Designing an antibody Fv against a Novosphingobium HTH cro/C1-type protein

This site poses a problem of mixed chemistry. Acidic side chains lie beside nonpolar patches on the target's helices, so a binder has to pair with carboxylates, which are costly to strip of water, while covering the greasy surface next to them. The target is an HTH cro/C1-type domain-containing protein from Novosphingobium, and the sequence shown may be one domain of it. All structures and binding effects here are inferred by computation, not observed.

Target sequence: MAGMADKRIYLKQWRKFAHKTQAQVVAALEGMDDPNLPTTEASLSRLENGKQPYSERVLLALAEIYGCEPWELIGRDPTKEGQVIDMVRHLDEIEQARVIAYIEGMRAGNGTDG

Starting Fv: VH: QVQLQESGPGLVKPSETLSLTCTVSGGSISSSGYRWGWIRQPPGKGLEWIGSIRYYGFTTYNPSLKSRVTISVDTSKNQFSLKMNSMTAADTAVYYCARSITGPDREKGVPVLNFADYWGQGTLVTVSS VL: QSALTQPPSVSGAPGQRVAISCTGSSANIGAGYSVHWYQQLPRTAPKLLIYGSNRRPSGVPDRFSGSQSGTSASLVITGLQPEDEADYFCQSTESIGSILVFGTGTKVTVL

Structure prediction before any mutation:
Amino acid sequence: MAGMADKRIYLKQWRKFAHKTQAQVVAALEGMDDPNLPTTEASLSRLENGKQPYSERVLLALAEIYGCEPWELIGRDPTKEGQVIDMVRHLDEIEQARVIAYIEGMRAGNGTDG
Amino acid sequence: QVQLQESGPGLVKPSETLSLTCTVSGGSISSSGYRWGWIRQPPGKGLEWIGSIRYYGFTTYNPSLKSRVTISVDTSKNQFSLKMNSMTAADTAVYYCARSITGPDREKGVPVLNFADYWGQGTLVTVSS
Amino acid sequence: QSALTQPPSVSGAPGQRVAISCTGSSANIGAGYSVHWYQQLPRTAPKLLIYGSNRRPSGVPDRFSGSQSGTSASLVITGLQPEDEADYFCQSTESIGSILVFGTGTKVTVL
């Protein structure tokens, strides 16, 4: 059974998914010139491991670095969840409508078969 | 269908401030996974990214323009705006607003996608006395 | 830092194959950021042509294809048509992925 803190904090998973080292992330954070952001690998490591609380400001900054929404950093593991969300972001409106229609067809069939 | 339309003056005097607004229709500016940006093109030349904003107000700017550019968003009007101070003749260009898709690129194993999928028609801004 | 470099022009006869190179650096393409391509017909706004290195949006013919390797990318147009005469721009990102970097542009002329 996974630890509850690890299930709620996906900062490390998002960093690895974005192919960045802690040093690279710290350098990017330092480049934002914001004194309220972590500026050491040790501080980032504590945030990633749930040993230090995150702030809204930290989530916004990391989301910019990793290319995701701020809530995703604490809402989903990008290595295991949200593949459909990521795929849909690449589709235009016509393609999305086709995907929606396909899903609705699957559910209608399942609903009637029960 | 998402559509973007620039509005604002086509003529700006030297040293004055350019103010442009982009109105988004056929979709919500508050949708996740998008950046709302400005790109310009001097006549006969290439494209230059000015900056972008997320619906919750987080901005990023071209470092070479950052000192004189402000981008803002008004989600209640489904609009975002550009202000650029201290205009000179070198700033004469067609100004485009654009929606960019941003997010993780699972298929390439690369960290981030960021590309403009919808563009406005563009508005020519001439800087002249 | 650096803009992406493209040849200023390429040309071909109808039906021919043309290729447009896009050369970046370790700060953009070489850092793993995908390359995207835009077509700009005369006096119109750019239109997305290729995204994610090699993906075509709905409505883009399959005679347009893209690829990316190392610090460079390429757009290939096969079966060149008169309506393909346009400017083509590549685009990647730098820094933390939020800074867009455009290529210098390539004019395609159909002879």
């Amino acid at each position: 059974m996974a630890g509850m803190a690890d299930k709620r904090i996906y900062l490390k998973q998002w960093r690895k998914f974005a192919h960045k080292t802690q040093a690279q992330v710290v350098a990017a954070l330092e480049g934002m010139d914001d004194p309220n952001l972590p500026t050491t690998e040790a501080s980032l490591s504590r945030l990633e491991n749930g040993k230090q609380p995150y702030s809204e400001r930290v989530l916004l900054a990391l989301a910019e670095i990793y290319g995701c929404e701020p809530w995703e950093l604490i809402g989903r593991d990008p290595t295991k969840e949200g593949q459909v969300i990521d795929m849909v972001r690449h589709l235009d409106e016509i393609e999305q409508a086709r995907v929606i229609a396909y899903i609705e067809g699957m559910r209608a069939g399942n609903g009637t078969d029960g | 269908q998402v559509q973007l339309q620039e509005s604002g003056p086509g003529l700006v005097k030297p040293s004055e401030t350019l103010s442009l607004t982009c109105t988004v229709s056929g979709g919500s500016i508050s949708s996740s996974g998008y950046r709302w940006g400005w790109i310009r093109q001097p006549p006969g030349k290439g494209l230059e990214w000015i900056g972008s904003i997320r619906y919750y107000g987080f901005t990023t700017y071209n470092p070479s323009l950052k000192s004189r550019v402000t981008i803002s968003v008004d989600t209640s009007k489904n609009q975002f705006s550009l202000k650029m101070n201290s205009m000179t003749a070198a700033d004469t260009a067609v100004y485009y607003c654009a929606r960019s898709i941003t997010g993780p690129d699972r298929e390439k194993g690369v960290p981030v996608l960021n590309f403009a999928d919808y563009w406005g028609q563009g508005t020519l801004v001439t800087v002249s006395s | 830092q650096s803009a992406l470099t493209q040849p200023p022009s390429v040309s071909g006869a109808p039906g021919q194959r043309v290729a447009i190179s896009c050369t970046g650096s370790s700060a953009n393409i070489g850092a793993g950021y995908s390359v995207h391509w835009y077509q700009q017909l005369p006096r119109t706004a750019p239109k997305l042509l290729i995204y994610g290195s090699n993906r075509r949006p709905s409505g883009v013919p399959d005679r347009f294809s893209g690829s990316q390797s190392g610090t460079s990318a390429s757009l290939v147009i096969t079966g060149l048509q008169p309506e393909d005469e346009a400017d083509y721009f590549c685009q990647s990102t730098e820094s933390i992925g939020s800074i867009l970097v455009f290529g210098t542009g390539t004019k395609v002329t159909v002879l």

Numbering runs sequentially along each chain and follows no antibody scheme. Binder residues are marked VH or VL, and unmarked residues belong to the target. In the starting model, VH R35 and VH R54 form salt bridges to the acidic patch of E64 and E69, while VH Y56 and VH F58 lie against L60. CDR-H3 stretches across F17, G67 and H90, and VL I96 rests on A28, M32, E64 and I65. Each trial is built on and compared with the best design so far, called the parent.

1. The VH S32I change is predicted to compromise affinity for the target. In the parent, this CDR-H1 serine sits against E69 and W71. The variant has no reliable modelled pose, so its contacts are unknown. A branched hydrocarbon may be too bulky here, or a poorer neighbour for the carboxylate than a small hydroxyl group. The serine stays.

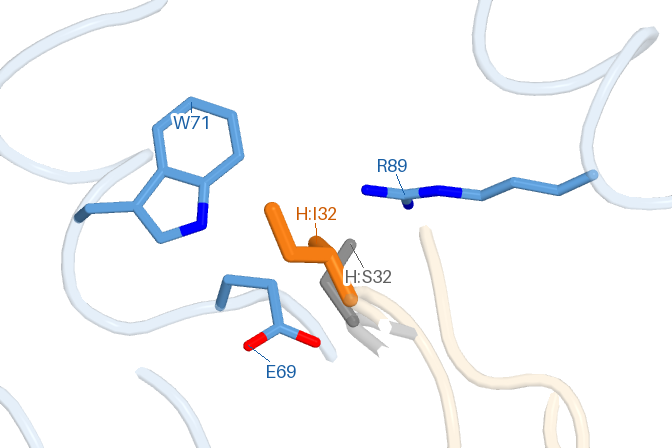
VH S32I is shown near target E69, W71 and R89, with the old side chain gray, the new one orange and target residues blue. In every panel, a dashed line is a polar contact in that particular model; the description keeps to bonds found in a majority of the models.

2. With VH F58G, VL S58V and VL I96W together, affinity in silico declines relative to the parent. VH F58 in CDR-H2 covers L60 and E64, VL S58 in CDR-L2 only grazes D92 and E95, and VL I96 in CDR-L3 fits against A28, M32, E64 and I65. The variant cannot be placed with confidence. Removing an aromatic ring at one contact and inserting a large one at another could each disturb the fit, but the effects cannot be separated. None of the changes is kept.

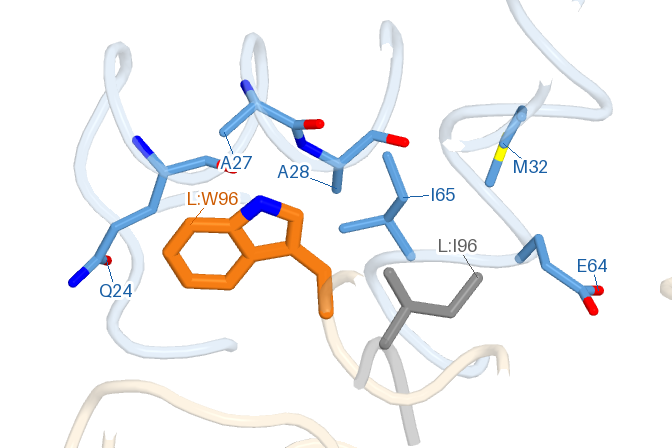
VL I96W is shown with target Q24, A27, A28, M32, E64 and I65.

3. The variant carrying VH T102A, VH F115M and VL S95L is predicted to bind the target far better. In CDR-H3, VH T102 brushes G67 and R89, the alanine brushes only G67, and VH position 115 makes no steady contact with either side chain. In CDR-L3, VL S95 also lacks a steady contact, but the leucine reaches Q24. The pose shifts: VH F58 adds R57, VL Y33 settles against K20, and the VL A31 backbone hydrogen-bonds to K20. Meanwhile, VH R106 leaves F17 and the like-charged R76, and VH G109 loses its backbone hydrogen bond to H19. Added light-chain packing and less charge repulsion are plausible reasons for the gain, though no single change can take the credit. All three are carried forward in the new parent.

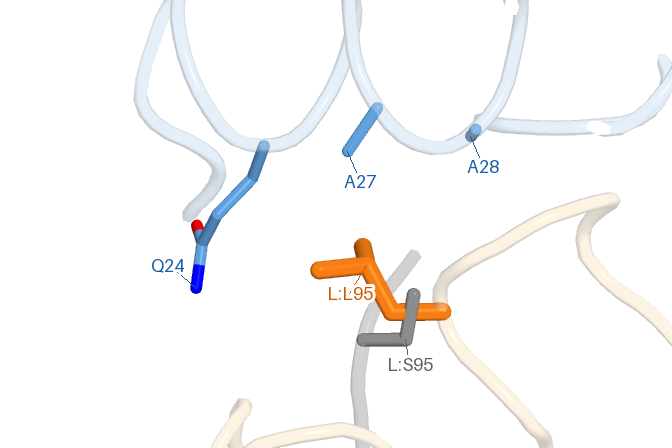
VL S95L is shown with target Q24, A27 and A28.

4. The VL I96A variant is expected to leave this binder much less able to bind the target. In the present parent, the isoleucine only skims A27, A28 and G31, and the alanine likewise skims A28 and I65. Such light contacts hardly explain so large a loss. The pose moves, however: VH F58 trades R57 for M32, VL A31 loses its hydrogen bond to K20, and VL Y33 hydrogen-bonds to K20 instead of packing against it. The isoleucine may help to shape CDR-L3 and seat the light chain, and it is retained.

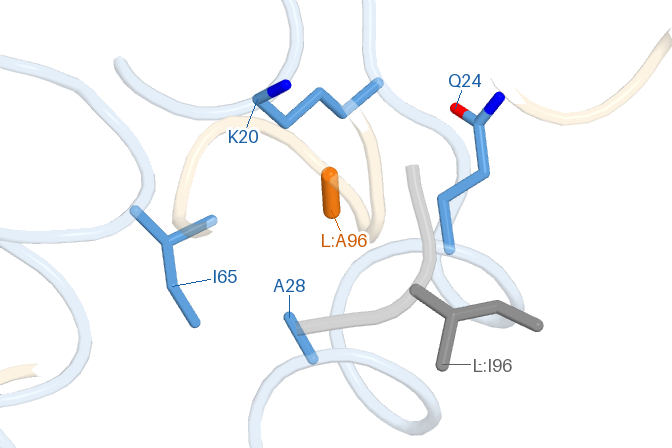
VL I96A is shown with target K20, Q24, A28 and I65, with the parent laid onto the variant's pose.

5. For this binder, combining VH G33A, VH Y55F and VH F58V is predicted to hinder binding severely. The parent's VH G33 hydrogen-bonds to E69 through its backbone, VH Y55 has only marginal contact with E69, and VH F58 spreads over R57, L60, A61 and E64. No dependable pose emerges for the variant. Valine probably cannot cover the same stretch of helix as a phenyl ring, and a methyl group may crowd the glycine's position, but either explanation is unproven in a combined trial. The parent stands.

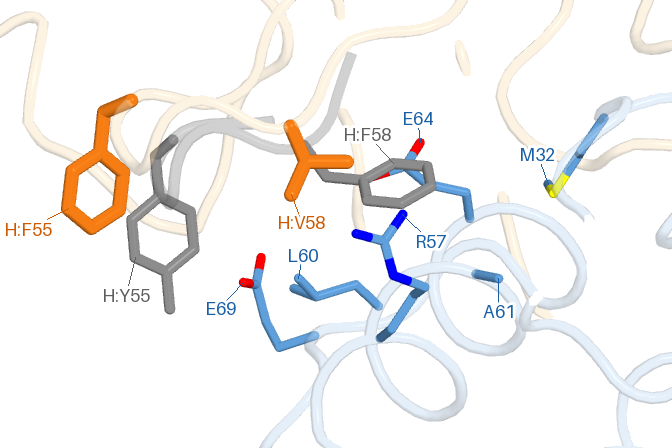
VH F58V and VH Y55F are shown with target M32, R57, L60, A61, E64 and E69.

6. The VL Y33N change compromises predicted affinity. The CDR-L1 tyrosine lies against K20, whereas the asparagine hydrogen-bonds to it. As the pose adjusts, VH P111 meets F17, VL I96 packs against A28 and VL S98 hydrogen-bonds to E64, but the backbone bonds from VL A31 to K20 and from VL G97 to A28 disappear. Lysine has a long hydrocarbon stem, and a ring against it may be worth more than an exposed hydrogen bond that competes with water. The tyrosine stays.

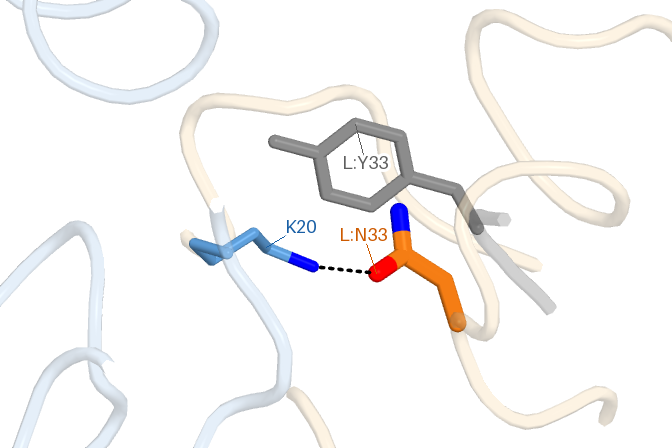
VL Y33N is shown with target K20.

7. For VH R54L, computed affinity falls far below that of the parent. This CDR-H2 arginine forms salt bridges with E64 and E69, and the leucine variant has no trustworthy pose. Leucine offers neither positive charge nor side-chain hydrogen bonds, so it would probably leave the carboxylates covered but unpaired. Because the change is made alone, it is direct evidence that the model depends on this arginine, which is kept.

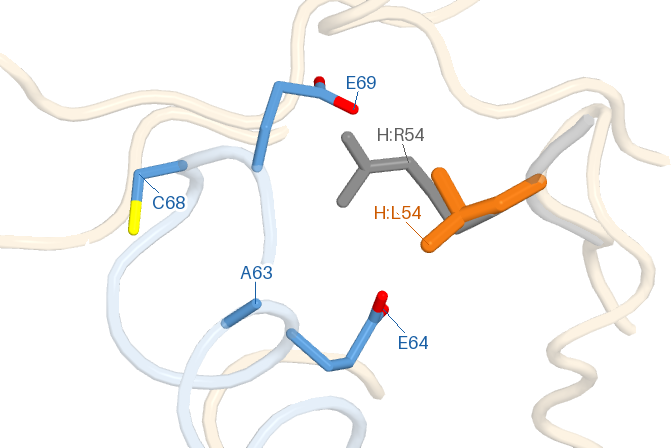
VH R54L is shown with target A63, E64, C68 and E69, with the variant laid onto the parent's pose.

8. The VH V112T variant is predicted to bind the target less well. The CDR-H3 valine rests on Y66, while the threonine makes no lasting contact. The pose also shifts, taking VH P111 off A18 and breaking the contacts of VL A31 and VL Y33 with K20. The two side chains are nearly the same shape, so the likely cause is the replacement of a methyl group with a hydroxyl at a spot suited to nonpolar packing. The valine remains.

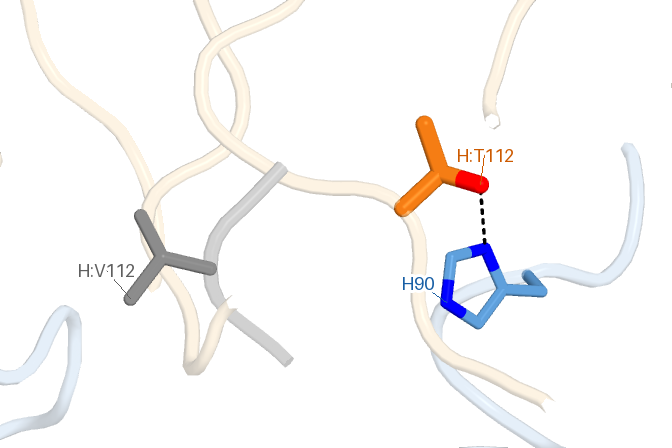
VH V112T is shown with target H90, with the parent laid onto the variant's pose.

9. Together, VH Y55K, VH Y56I and VH V112Y are expected to leave the binder far less able to engage the target. In the parent, VH Y55 grazes E69, VH Y56 lies across L60 and P70, and VH V112 contacts Y66. The model finds no convincing placement for the variant. A lysine near E69 looks attractive on charge alone, but any benefit is outweighed, perhaps by the loss of the flat ring over P70 or by extra bulk in CDR-H3. The responsible change is not isolated, and all three are dropped.

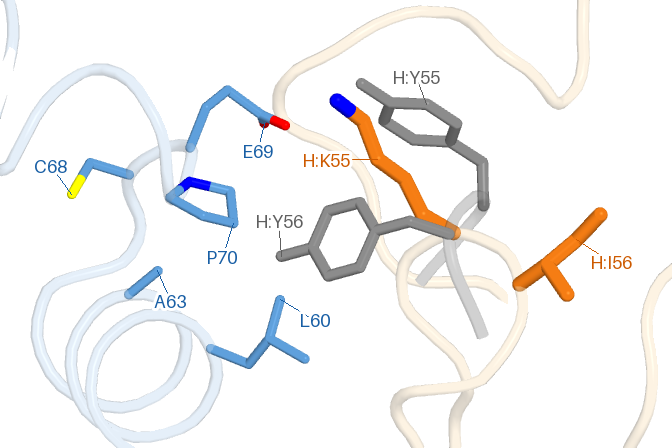
VH Y56I and VH Y55K are shown with target L60, A63, C68, E69 and P70, with the variant laid onto the parent's pose.

10. In this binder, VH R35W greatly hinders modelled binding. The CDR-H1 arginine forms a salt bridge with E64, and with tryptophan in its place the pose becomes uncertain. The rigid, neutral indole cannot balance the glutamate's charge and may not fit the space taken by a flexible arginine. VH R54 is still present, so it apparently cannot serve the acidic patch alone. VH R35 is retained.

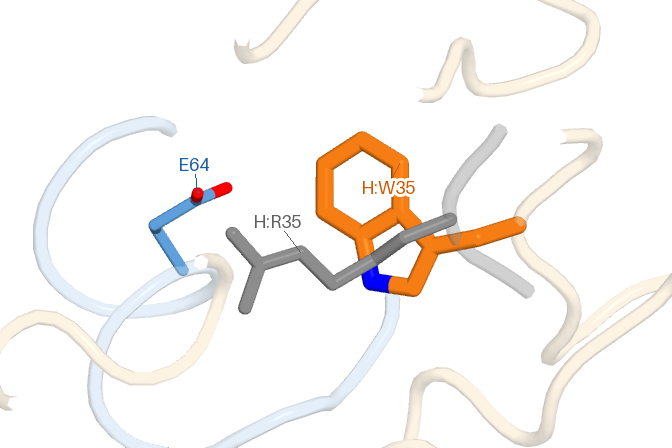
VH R35W is shown with target E64.

11. The combination of VH R35H, VH R54Y and VL L95I is predicted to compromise affinity heavily. It replaces the arginines that pair with E64 and E69, along with the leucine that packs against Q24, and yields no reliable pose. Histidine and tyrosine can form hydrogen bonds, but histidine is mostly uncharged at neutral pH and tyrosine carries no positive charge. Lost charge pairing would agree with trials 7 and 10, while the effect of the isoleucine remains unknown. The parent is unchanged.

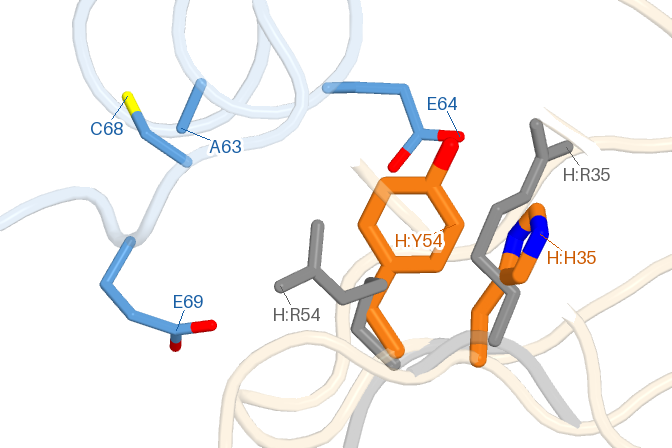
VH R54Y and VH R35H are shown with target A63, E64, C68 and E69, with the variant laid onto the parent's pose.

12. In silico, the affinity of VL I96H declines sharply relative to the parent. The isoleucine's faint contacts with A27, A28 and G31 give way to equally faint ones with Q24 and A28. In the shifted pose, VH F58 reaches M32 and VH G109 regains its backbone bond to H19, but the backbone bonds from VL A31 to K20 and from VL G97 to A28 are lost. Since both alanine and histidine displace the binder, this position seems to need a bulky aliphatic side chain to hold its neighbours in place. The isoleucine stays.

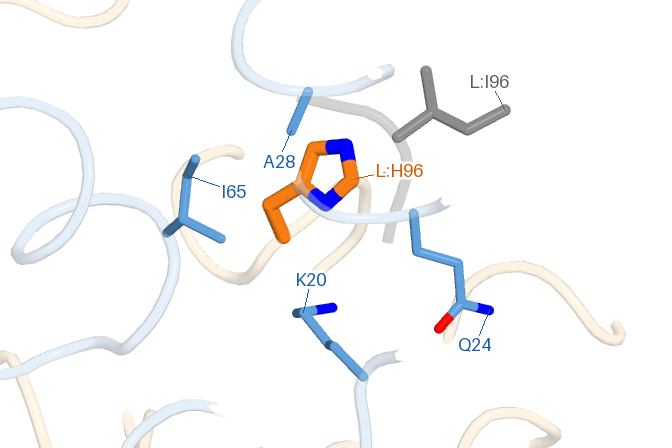
VL I96H is shown with target K20, Q24, A28 and I65, with the parent laid onto the variant's pose.

13. With VH Y56D, VH F58I and VH R106K, the prediction is for much weaker binding. The parent's VH Y56 covers L60 and P70, and VH F58 covers R57, L60, A61 and E64, while VH R106 has no steady contact in this pose. The variant's position is unresolved. Both rings over L60 are gone, and the aspartate brings negative charge near an already acidic patch. These seem likelier causes than the conservative lysine change, although the trial cannot distinguish them. None is carried forward.

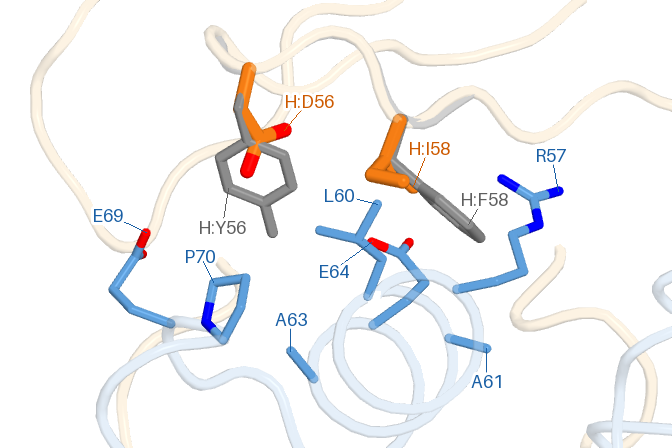
VH F58I and VH Y56D are shown with target R57, L60, A61, A63, E64, E69 and P70, with the variant laid onto the parent's pose.

14. The VL S98I variant is expected to leave this binder far better able to bind the target. The CDR-L3 serine packs only against I65, whereas the isoleucine spans A28, M32 and I65. Those side chains form a nonpolar patch, and covering it with hydrocarbon probably explains much of the gain. The pose shifts as well, and CDR-H3 recovers contacts seen in the starting model: VH G103 forms a backbone-to-backbone hydrogen bond with G67, VH P104 meets W14, and VH R106 returns to F17. The improvement belongs to this one change, and the variant becomes the parent.

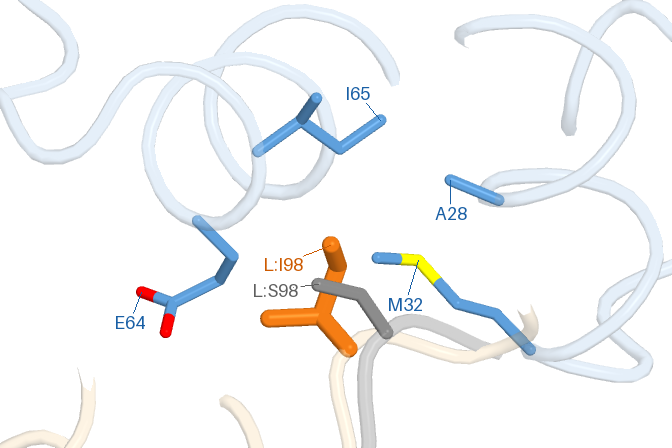
VL S98I is shown with target A28, M32, E64 and I65.

15. For this binder, VL G97E is predicted to hinder binding strongly. The CDR-L3 glycine makes a backbone-to-backbone hydrogen bond with A28, and the glutamate instead presses against G31 and M32. The binder moves, costing VH G103 its bond to G67 and VH P104 its packing on W14 and F17. Glycine probably lets the loop approach the helix closely, while glutamate adds bulk and a negative charge near D33. The glycine is kept.

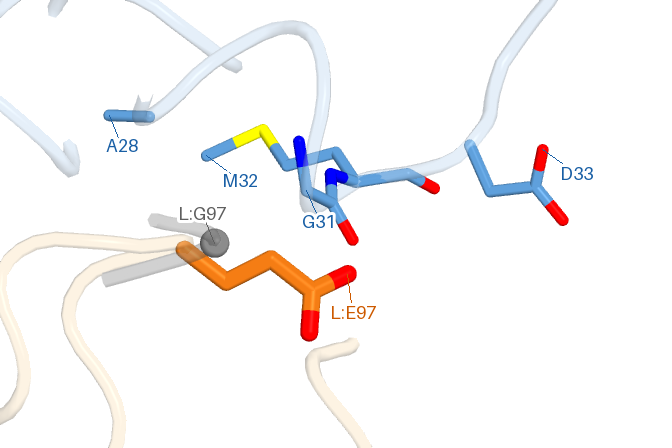
VL G97E is shown with target A28, G31, M32 and D33.

16. The VH G33I change greatly compromises computed affinity. The CDR-H1 glycine hydrogen-bonds to E69 through its backbone, and the isoleucine variant has no credible pose. Isoleucine has the same backbone groups, so the difficulty is probably a lack of room, or a loop conformation that only glycine adopts easily. That would also fit the alanine in trial 5, although it came with other changes. The change is discarded.

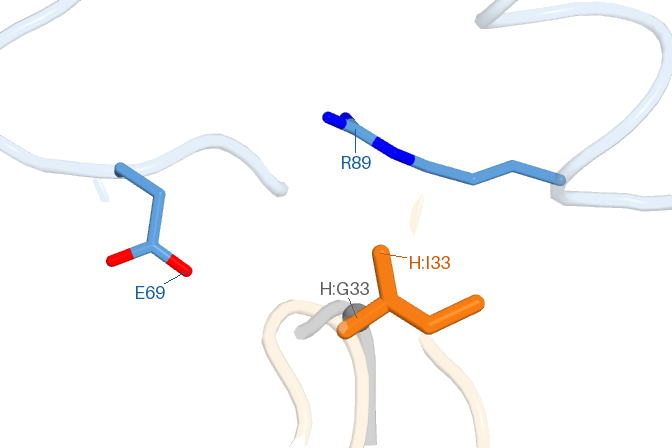
VH G33I is shown with target E69 and R89.

The best design overall comes from trial 14 and carries VH T102A, VH F115M, VL S95L and VL S98I. It is predicted to bind far better than the starting Fv, and its interface is modelled with confidence.

Final Fv: VH: QVQLQESGPGLVKPSETLSLTCTVSGGSISSSGYRWGWIRQPPGKGLEWIGSIRYYGFTTYNPSLKSRVTISVDTSKNQFSLKMNSMTAADTAVYYCARSIAGPDREKGVPVLNMADYWGQGTLVTVSS VL: QSALTQPPSVSGAPGQRVAISCTGSSANIGAGYSVHWYQQLPRTAPKLLIYGSNRRPSGVPDRFSGSQSGTSASLVITGLQPEDEADYFCQSTELIGIILVFGTGTKVTVL

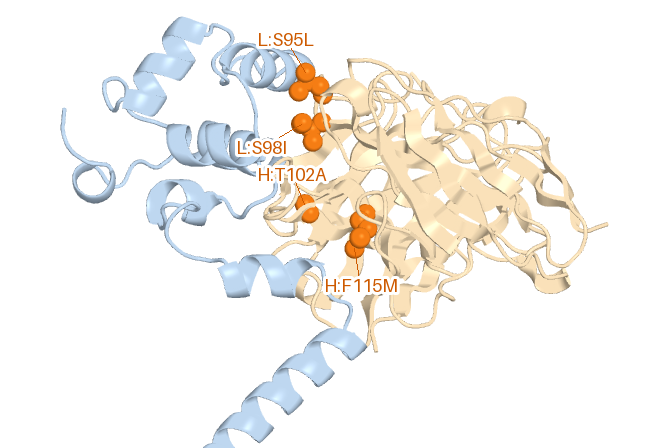
The whole final complex is shown with the target pale blue, the binder pale orange and the side chains that differ from the start as orange spheres.

The predictions favor a binder that meets E64 and E69 with positive charge and covers the surrounding helices with nonpolar side chains. Arginines at VH 35 and VH 54 serve the acidic patch, and every variant with a neutral replacement fares much worse. Aromatic rings at VH 56 and VH 58 cover the surface around L60, though they are tested only in combined changes. On the light chain, the clearest gain comes from isoleucine at VL 98 against A28, M32 and I65. The models also favor isoleucine at VL 96, tyrosine at VL 33 against K20 and, with less direct evidence, leucine at VL 95 against Q24. CDR-H3 completes the final interface across W14, F17, G67, D86 and H90, with valine preferred to threonine at VH 112.

The predictions argue against bulk at VH S32, VH G33 and VL G97, where small residues sit close to E69 or A28, and against trading established nonpolar packing for a polar group. Added hydrocarbon is favored where the target offers a nonpolar patch to receive it, while the glycines that make backbone hydrogen bonds and the arginines that pair with the glutamates are best left in place.